The target is a winged helix-turn-helix transcriptional regulator from a Solirubrobacterales bacterium.

Target sequence: MALPTPLPPELVELITARFKLLSEPMRIRILDQLREGEQSVGGLAEILDTSQQNVSKHLQALYGGGAVSRRKEGNTVFYGIADESLLAMCEVVCDGVEARIAELSQLVSRN

Starting minibinder sequence: PSENEAREAWLIAIIEALRALERRAQRILRWVQSLLERADEKGDESEEMRAVRAELEELEEFAIGMIAWVRDSIPAFQAQLARVRERVREERNQ

The two are predicted to dock like this:
Amino acid sequence: MALPTPLPPELVELITARFKLLSEPMRIRILDQLREGEQSVGGLAEILDTSQQNVSKHLQALYGGGAVSRRKEGNTVFYGIADESLLAMCEVVCDGVEARIAELSQLVSRN
Amino acid sequence: PSENEAREAWLIAIIEALRALERRAQRILRWVQSLLERADEKGDESEEMRAVRAELEELEEFAIGMIAWVRDSIPAFQAQLARVRERVREERNQ
């Protein structure tokens, strides 16, 4: 098992923001439902047995963090899954991978 | 800018970010492969070097998988962009 390396402060902040975004059970339930297709606020509220105000609050947070997309059709806003949150996670992982490769490079060079 | 124009700009940025991620993963892959080659040239059969090689091979697989995932993801965003651009053209013709 690889030991954890010290994380740069900027990376810690990005990781923390992503965990906070996804740490709410209602947000996970919303994303799980959106895997099936786009839904309106009213549709999600009905499916998840909660208020439209509560769903809207969580959707605004998910939208601002890049986890969902939205589009208007008439007077109704529909939300769906967006891939940019996955991209942001990939960037964080690449930062860690590059740091580990640098450490391994020193071991290869010193042998 | 209209909602569609804002979405167009966002999709362009996401596709650009995905292409940059692919280039980054390709650099990671080349770096790992170079280190594996250098480790092999040394001929060091120690337990430490064996562990280093094993970890480099895992990182190689990670980089290959990331490249494949990015390449598979871009067409879906390009299709979305094409649809949004059509809507932007329709808005401008009104």

All structures and outcomes described here are computed predictions, and none is an experimental measurement.

## Design 1: p.Lys42Trp

The mutation p.Lys42Trp, in the binder's first helix, is expected to hurt. Lys42 hydrogen bonds to the backbone of Val108 and Asn111 at the target's C-terminal end, whereas the tryptophan variant cannot be placed reliably on the target. A rigid ring is probably a poor substitute for a flexible amine that can reach backbone carbonyls. The starting sequence remains the working design.

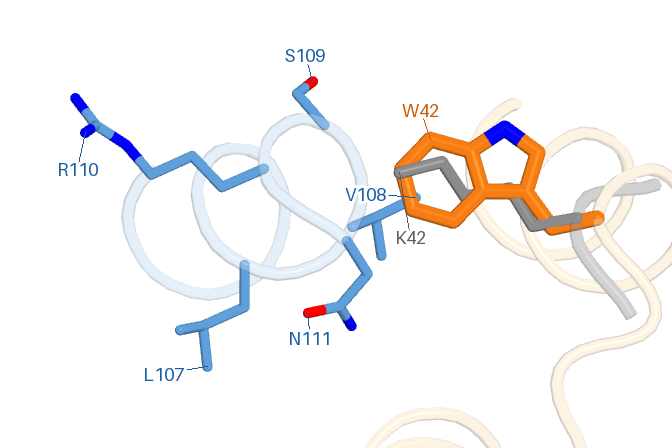
Close-up of p.Lys42Trp laid onto the earlier pose, with the old side chain in gray, the new one in orange and target residues Leu107 to Asn111 in blue. Throughout, dashed lines are the polar contacts of just the one model drawn; a bond that most other predictions lack is treated as absent in the text.

## Design 2: p.Glu3Pro

No real change is expected from p.Glu3Pro, and it is not kept. Glu3, at the start of the first helix, only grazes the target's Lys72, and proline makes similarly faint contact with the target's Tyr63 and Arg70. Proline is usually tolerated in the first turn of a helix, and there is little contact here to lose.

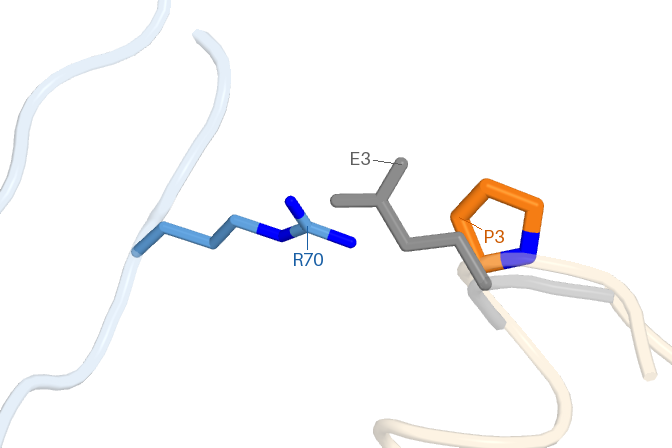
p.Glu3Pro beside target Arg70, with the old binder laid onto the new pose.

## Design 3: p.Arg38Gln

With p.Arg38Gln, the binder is expected to do about as well as before. Arg38, in the first helix, hydrogen bonds to the target's Ser109, while the shorter glutamine just brushes the target's Val108. That hydrogen bond appears to be dispensable, perhaps because water can replace it. The working design keeps its arginine.

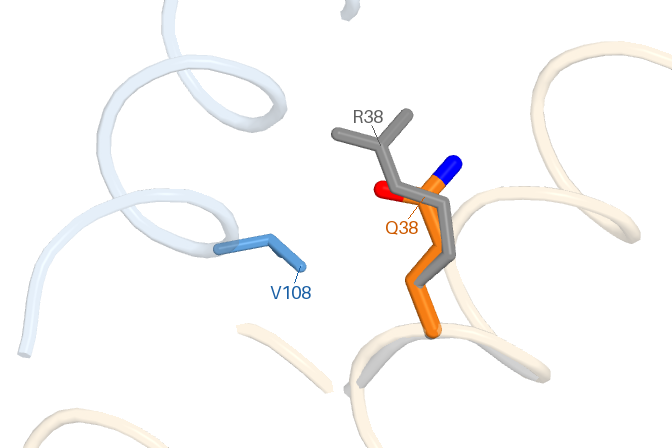
p.Arg38Gln near target Val108, with the old binder laid onto the new pose.

## Design 4: p.Glu3Gln

The mutation p.Glu3Gln is expected neither to help nor to hurt, and it is set aside. The faint contact between Glu3 and the target's Lys72 disappears, and glutamine finds no lasting partner. Together with the proline variant, this suggests that the negative charge at binder position 3 contributes little.

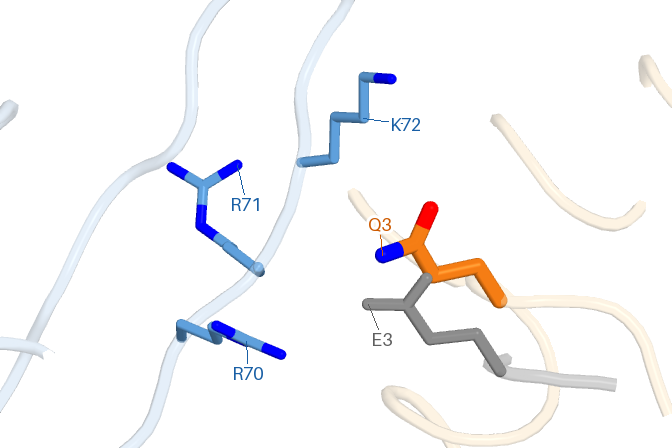
p.Glu3Gln with target Arg70, Arg71 and Lys72.

## Design 5: p.Leu56Gln

In the binder's second helix, p.Leu56Gln is expected to hurt. Leu56 rests against Leu104 on the target's C-terminal helix, and with glutamine there the model no longer settles on a dependable complex. The likely cost is a polar amide placed where hydrophobic side chains meet, with nothing to satisfy its hydrogen bonding. Leu56 stays.

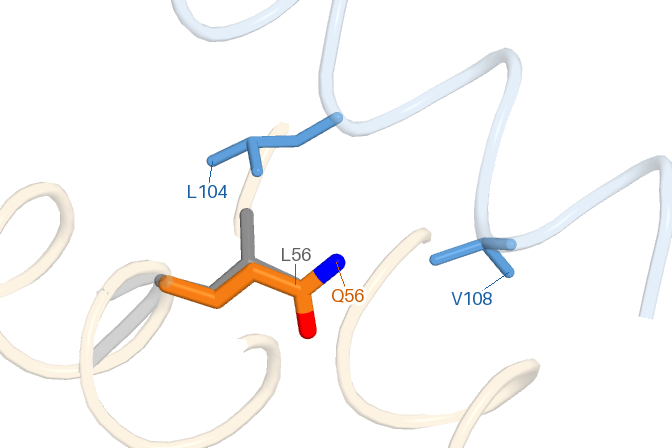
p.Leu56Gln laid onto the earlier pose, with target Leu104 and Val108.

## Design 6: p.Val32Gln

The mutation p.Val32Gln is expected to hurt and is dropped. Val32, in the first helix, sits against the target's Ile101, a helical turn away from Leu104. The glutamine variant has no trustworthy bound arrangement, so its contacts cannot be described. A longer, polar side chain plausibly fits badly into this hydrophobic stretch.

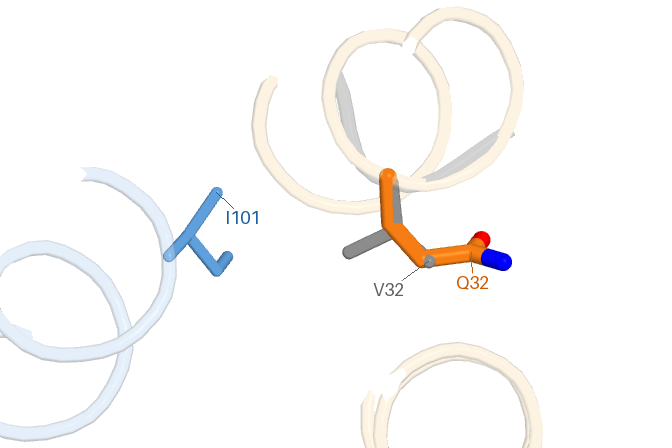
p.Val32Gln laid onto the earlier pose, next to target Ile101.

## Design 7: p.Leu18Pro

Introducing p.Leu18Pro is expected to hurt, so the working design is unchanged. Leu18 lies against the target's Leu87, and with proline the binder's position on the target becomes uncertain. Proline removes much of the hydrophobic side chain and also breaks backbone hydrogen bonding well inside the first helix. Either effect could be responsible.

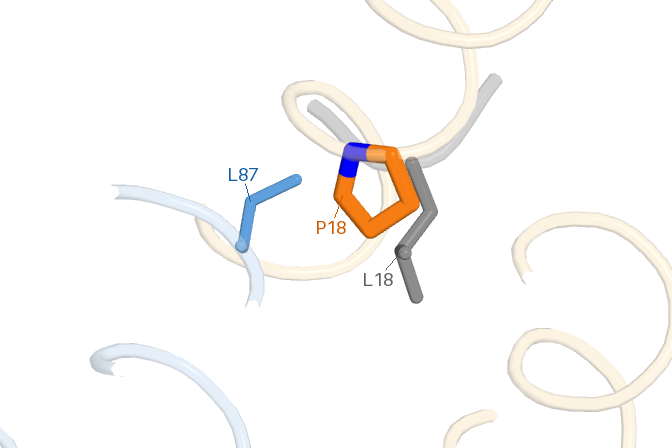
p.Leu18Pro laid onto the earlier pose, next to target Leu87.

## Design 8: p.Pro75Gly

The mutation p.Pro75Gly, in the second helix, is expected to help greatly, and this variant becomes the working design. Neither proline nor glycine is in sustained contact with the target, and the new interactions appear elsewhere. The binder's Arg7 hydrogen bonds to the backbone of the target's Ile81, while the binder's Trp69 hydrogen bonds to the target's Asp32 and leans on its Arg35.

The effect therefore seems indirect. Proline tends to kink a helix, and removing it may let this end of the binder settle against the target. Whether glycine has any merit beyond replacing proline is untested.

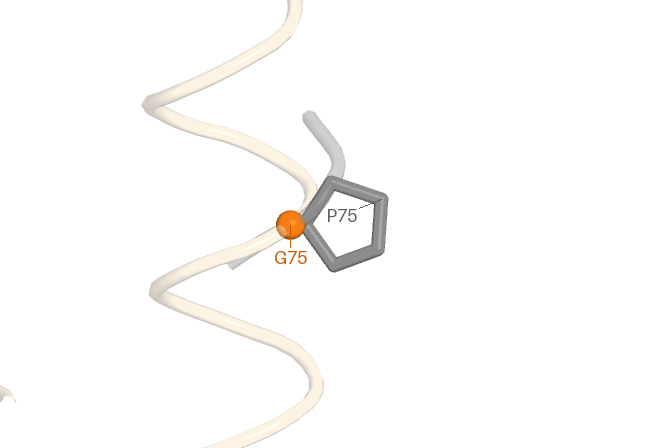
p.Pro75Gly with the old binder laid onto the new pose and no target residue close enough to draw.

## Design 9: p.Ala13Ser

Added to the Gly75 binder, p.Ala13Ser is expected to help. Ala13, in the first helix, has no consistent contact with the target, and serine only skims Glu84 in a target loop. A small hydroxyl group may suit this acidic neighbor, but so light a contact does not really explain the gain. The working design now carries p.Ala13Ser/p.Pro75Gly.

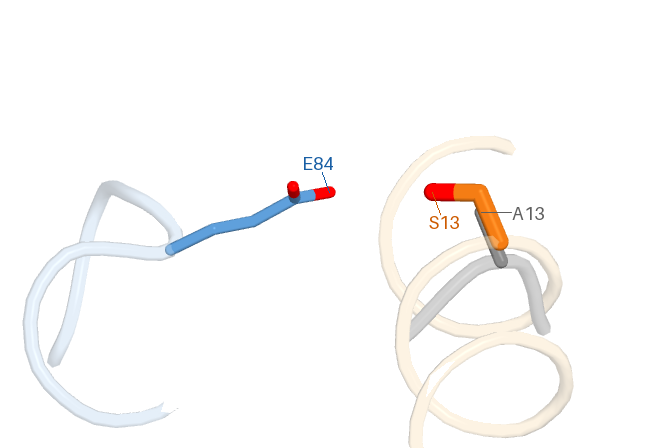
p.Ala13Ser beside target Glu84.

## Design 10: p.Ala20Arg

The expected effect of p.Ala20Arg is neutral, and it is not carried forward. Position 20, in the first helix, stays clear of the target as either alanine or arginine. A turn further along, the binder's Arg24 gains a salt bridge to the target's Glu91, but this brings no evident benefit, possibly because Arg24 already has acidic partners.

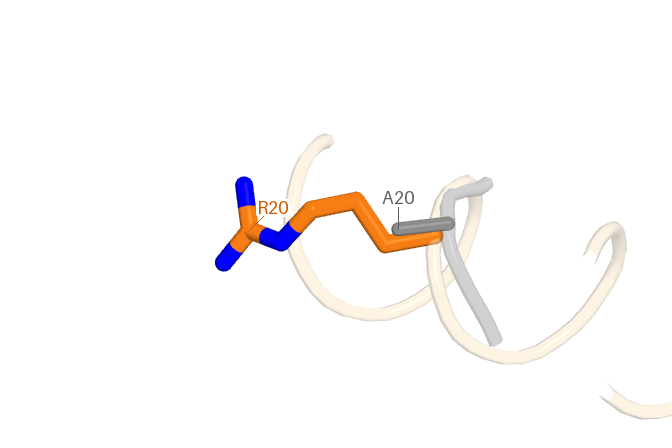
p.Ala20Arg, with no target residue near enough to be shown.

## Design 11: p.Ser73Asp

The mutation p.Ser73Asp is expected to hurt badly. In the working design, Ser73 on the second helix hydrogen bonds to the target's Arg35. Aspartate might seem a natural partner for arginine, but it forms no salt bridge and only grazes the target's Leu86.

The interface also shifts. The binder's Arg7 and Trp10 both let go of the target's Ile81, and Trp10 hydrogen bonds to the target's Glu84 instead. The binder's Leu21 moves from target Leu87 to Cys90, and its Met66 picks up target Cys94. The site probably lacks room for a carboxylate, or disfavors one near the target's Asp32 and Glu36. Ser73 is retained.

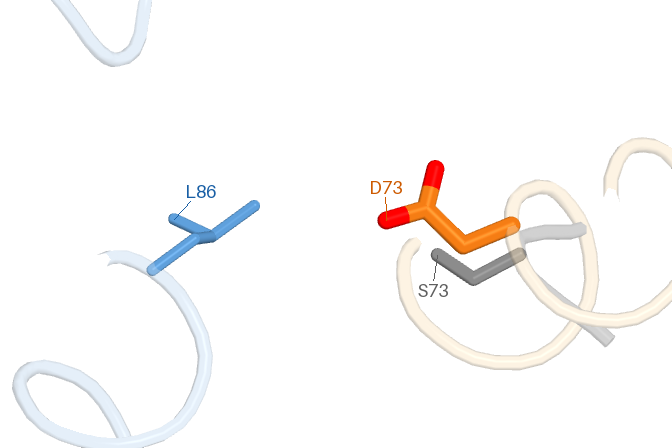
p.Ser73Asp near target Leu86, with the old binder laid onto the new pose.

## Design 12: p.Leu59Asp

In the second helix, p.Leu59Asp is expected to make little difference. Leu59 lies against the target's Val97. Aspartate keeps that contact, reaches the target's Ile101 and forms a salt bridge with its Arg100, while the binder's Glu55 loses its own salt bridge and packing with that arginine. Nearby, the binder's Phe62 gains target Cys94 and its Ile28 loses target Val97.

Arg100 in effect changes partners, which may explain why a charge is tolerated here without being an advantage. The working design keeps Leu59.

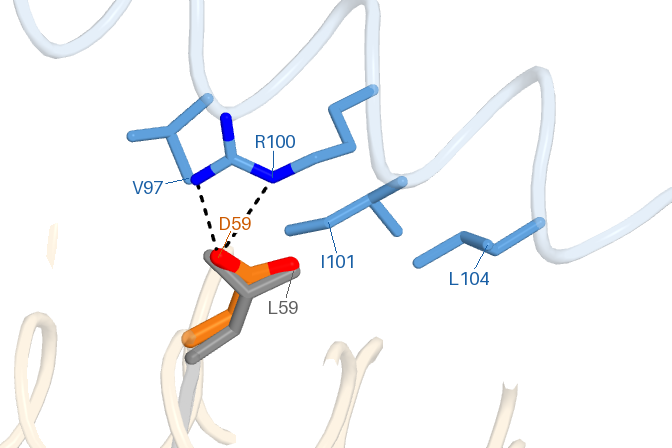
p.Leu59Asp among target Val97, Arg100, Ile101 and Leu104.

## Design 13: p.Arg24Ala

The mutation p.Arg24Ala is expected to hurt severely and is discarded. From the first helix, Arg24 forms salt bridges with the target's Asp95 and Glu98, hydrogen bonds to the backbone of its Glu91 and lies across its Cys94. Alanine can supply neither the charge nor the reach, and no credible complex emerges for the variant. Arginine appears to anchor the binder on this acidic patch.

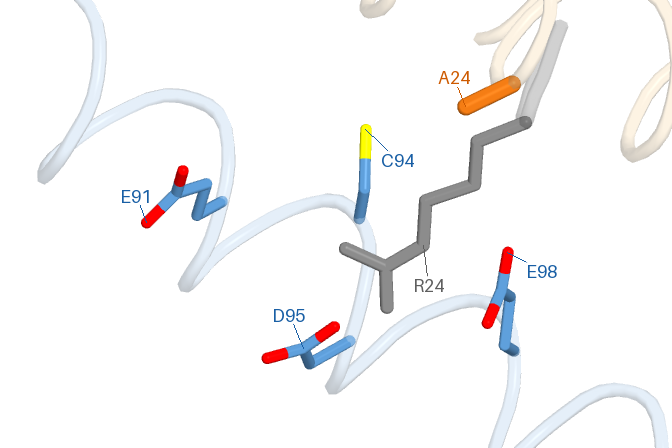
p.Arg24Ala facing target Glu91, Cys94, Asp95 and Glu98.

## Design 14: p.Trp31Arg

With p.Trp31Arg, the outcome is expected to stay roughly level, and the mutation is not adopted. Trp31, in the first helix, covers the target's Glu98, Ile101 and Ala102, of which arginine keeps only Ile101. Meanwhile the binder's Arg24 comes to rest against target Glu98, and its Ile28 against target Ile101. These neighbors, along with the hydrocarbon stem of the new arginine, may make up for the missing ring.

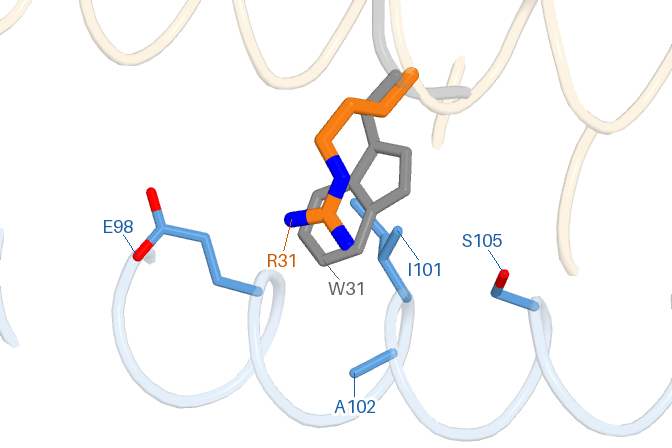
p.Trp31Arg with target Glu98, Ile101, Ala102 and Ser105.

## Design 15: p.Arg38Glu

Reversing a charge with p.Arg38Glu is expected to have no appreciable effect. In the current working design, Arg38 makes only glancing contact with the target's Ser105, Val108 and Ser109, whereas glutamate sits against Val108. The binder's Lys42 trades a backbone hydrogen bond with target Arg110 for one with Ser109, and its Arg24 loses the bond to the backbone of target Glu91. Since arginine, glutamine and glutamate all fare similarly, charge seems unimportant at position 38, and the mutation is left out.

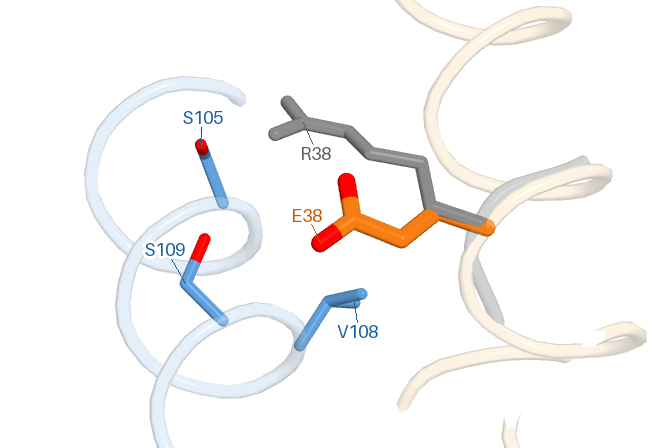
p.Arg38Glu alongside target Ser105, Val108 and Ser109.

## Design 16: p.Phe77Arg

The mutation p.Phe77Arg, in the second helix, is expected to hurt a great deal. Phe77 nestles against the target's Arg35 and Ile81, and arginine gives up both for a salt bridge with the target's Asp83.

As with Asp73, the binder's Arg7 and Trp10 leave target Ile81, and its Leu21 leaves target Leu87. The binder's Trp10 instead hydrogen bonds to target Glu84, and its Ile14 meets target Asp83 and Glu84. The aromatic ring probably helps seat this end of the binder, and a salt bridge to a loop does not appear to compensate. The working design keeps Phe77.

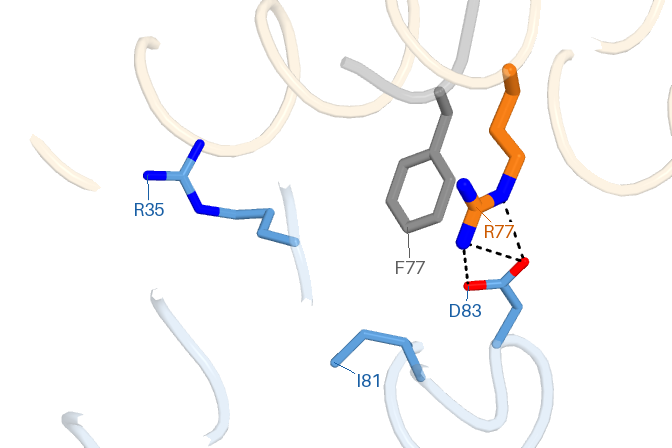
p.Phe77Arg with target Arg35, Ile81 and Asp83, the old binder laid onto the new pose.

## The final design and what the target favors

The best design overall is design 9, carrying p.Ala13Ser/p.Pro75Gly. It is predicted to be far better than the starting binder, and its interface is modelled with confidence.

Final sequence: PSENEAREAWLISIIEALRALERRAQRILRWVQSLLERADEKGDESEEMRAVRAELEELEEFAIGMIAWVRDSIGAFQAQLARVRERVREERNQ

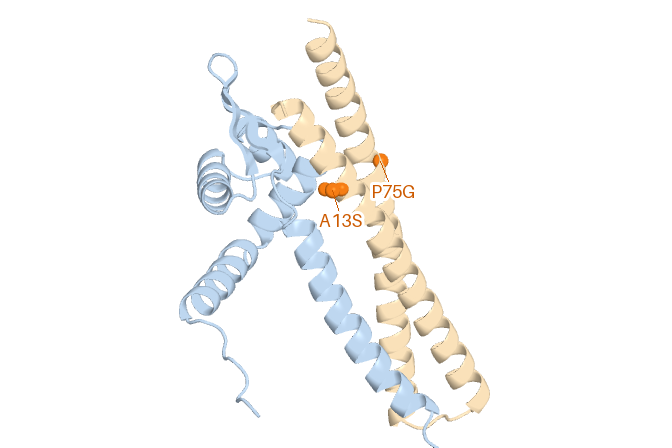
The whole final complex, with the target in pale blue, the binder in pale orange and the side chains that differ from the start as orange spheres.

The predictions favor two binder helices lying along the target's C-terminal helix. Hydrophobic side chains suit binder positions 32 and 56, opposite target Ile101 and Leu104. Arginine at position 24 suits the target's Asp95 and Glu98, and lysine at position 42 suits the backbone near the target's C terminus.

At the other end of the interface, the predictions favor a small, neutral hydrogen bonder at binder position 73 for target Arg35, and an aromatic ring at position 77 against target Arg35 and Ile81. The binder's Arg7, Trp10 and Trp69 also engage this region, though none is tested by mutation. Glycine is preferred to proline at position 75, and serine to alanine at position 13, although neither makes substantial contact itself.

Binder positions 3, 20, 31, 38 and 59 accept the substitutions tried with no predicted gain. The predictions argue against proline within the helices at positions 18 and 75, glutamine at 32 or 56, tryptophan at 42 and shortening Arg24. They also disfavor aspartate at 73 and arginine at 77, even though opposite charges lie nearby on the target.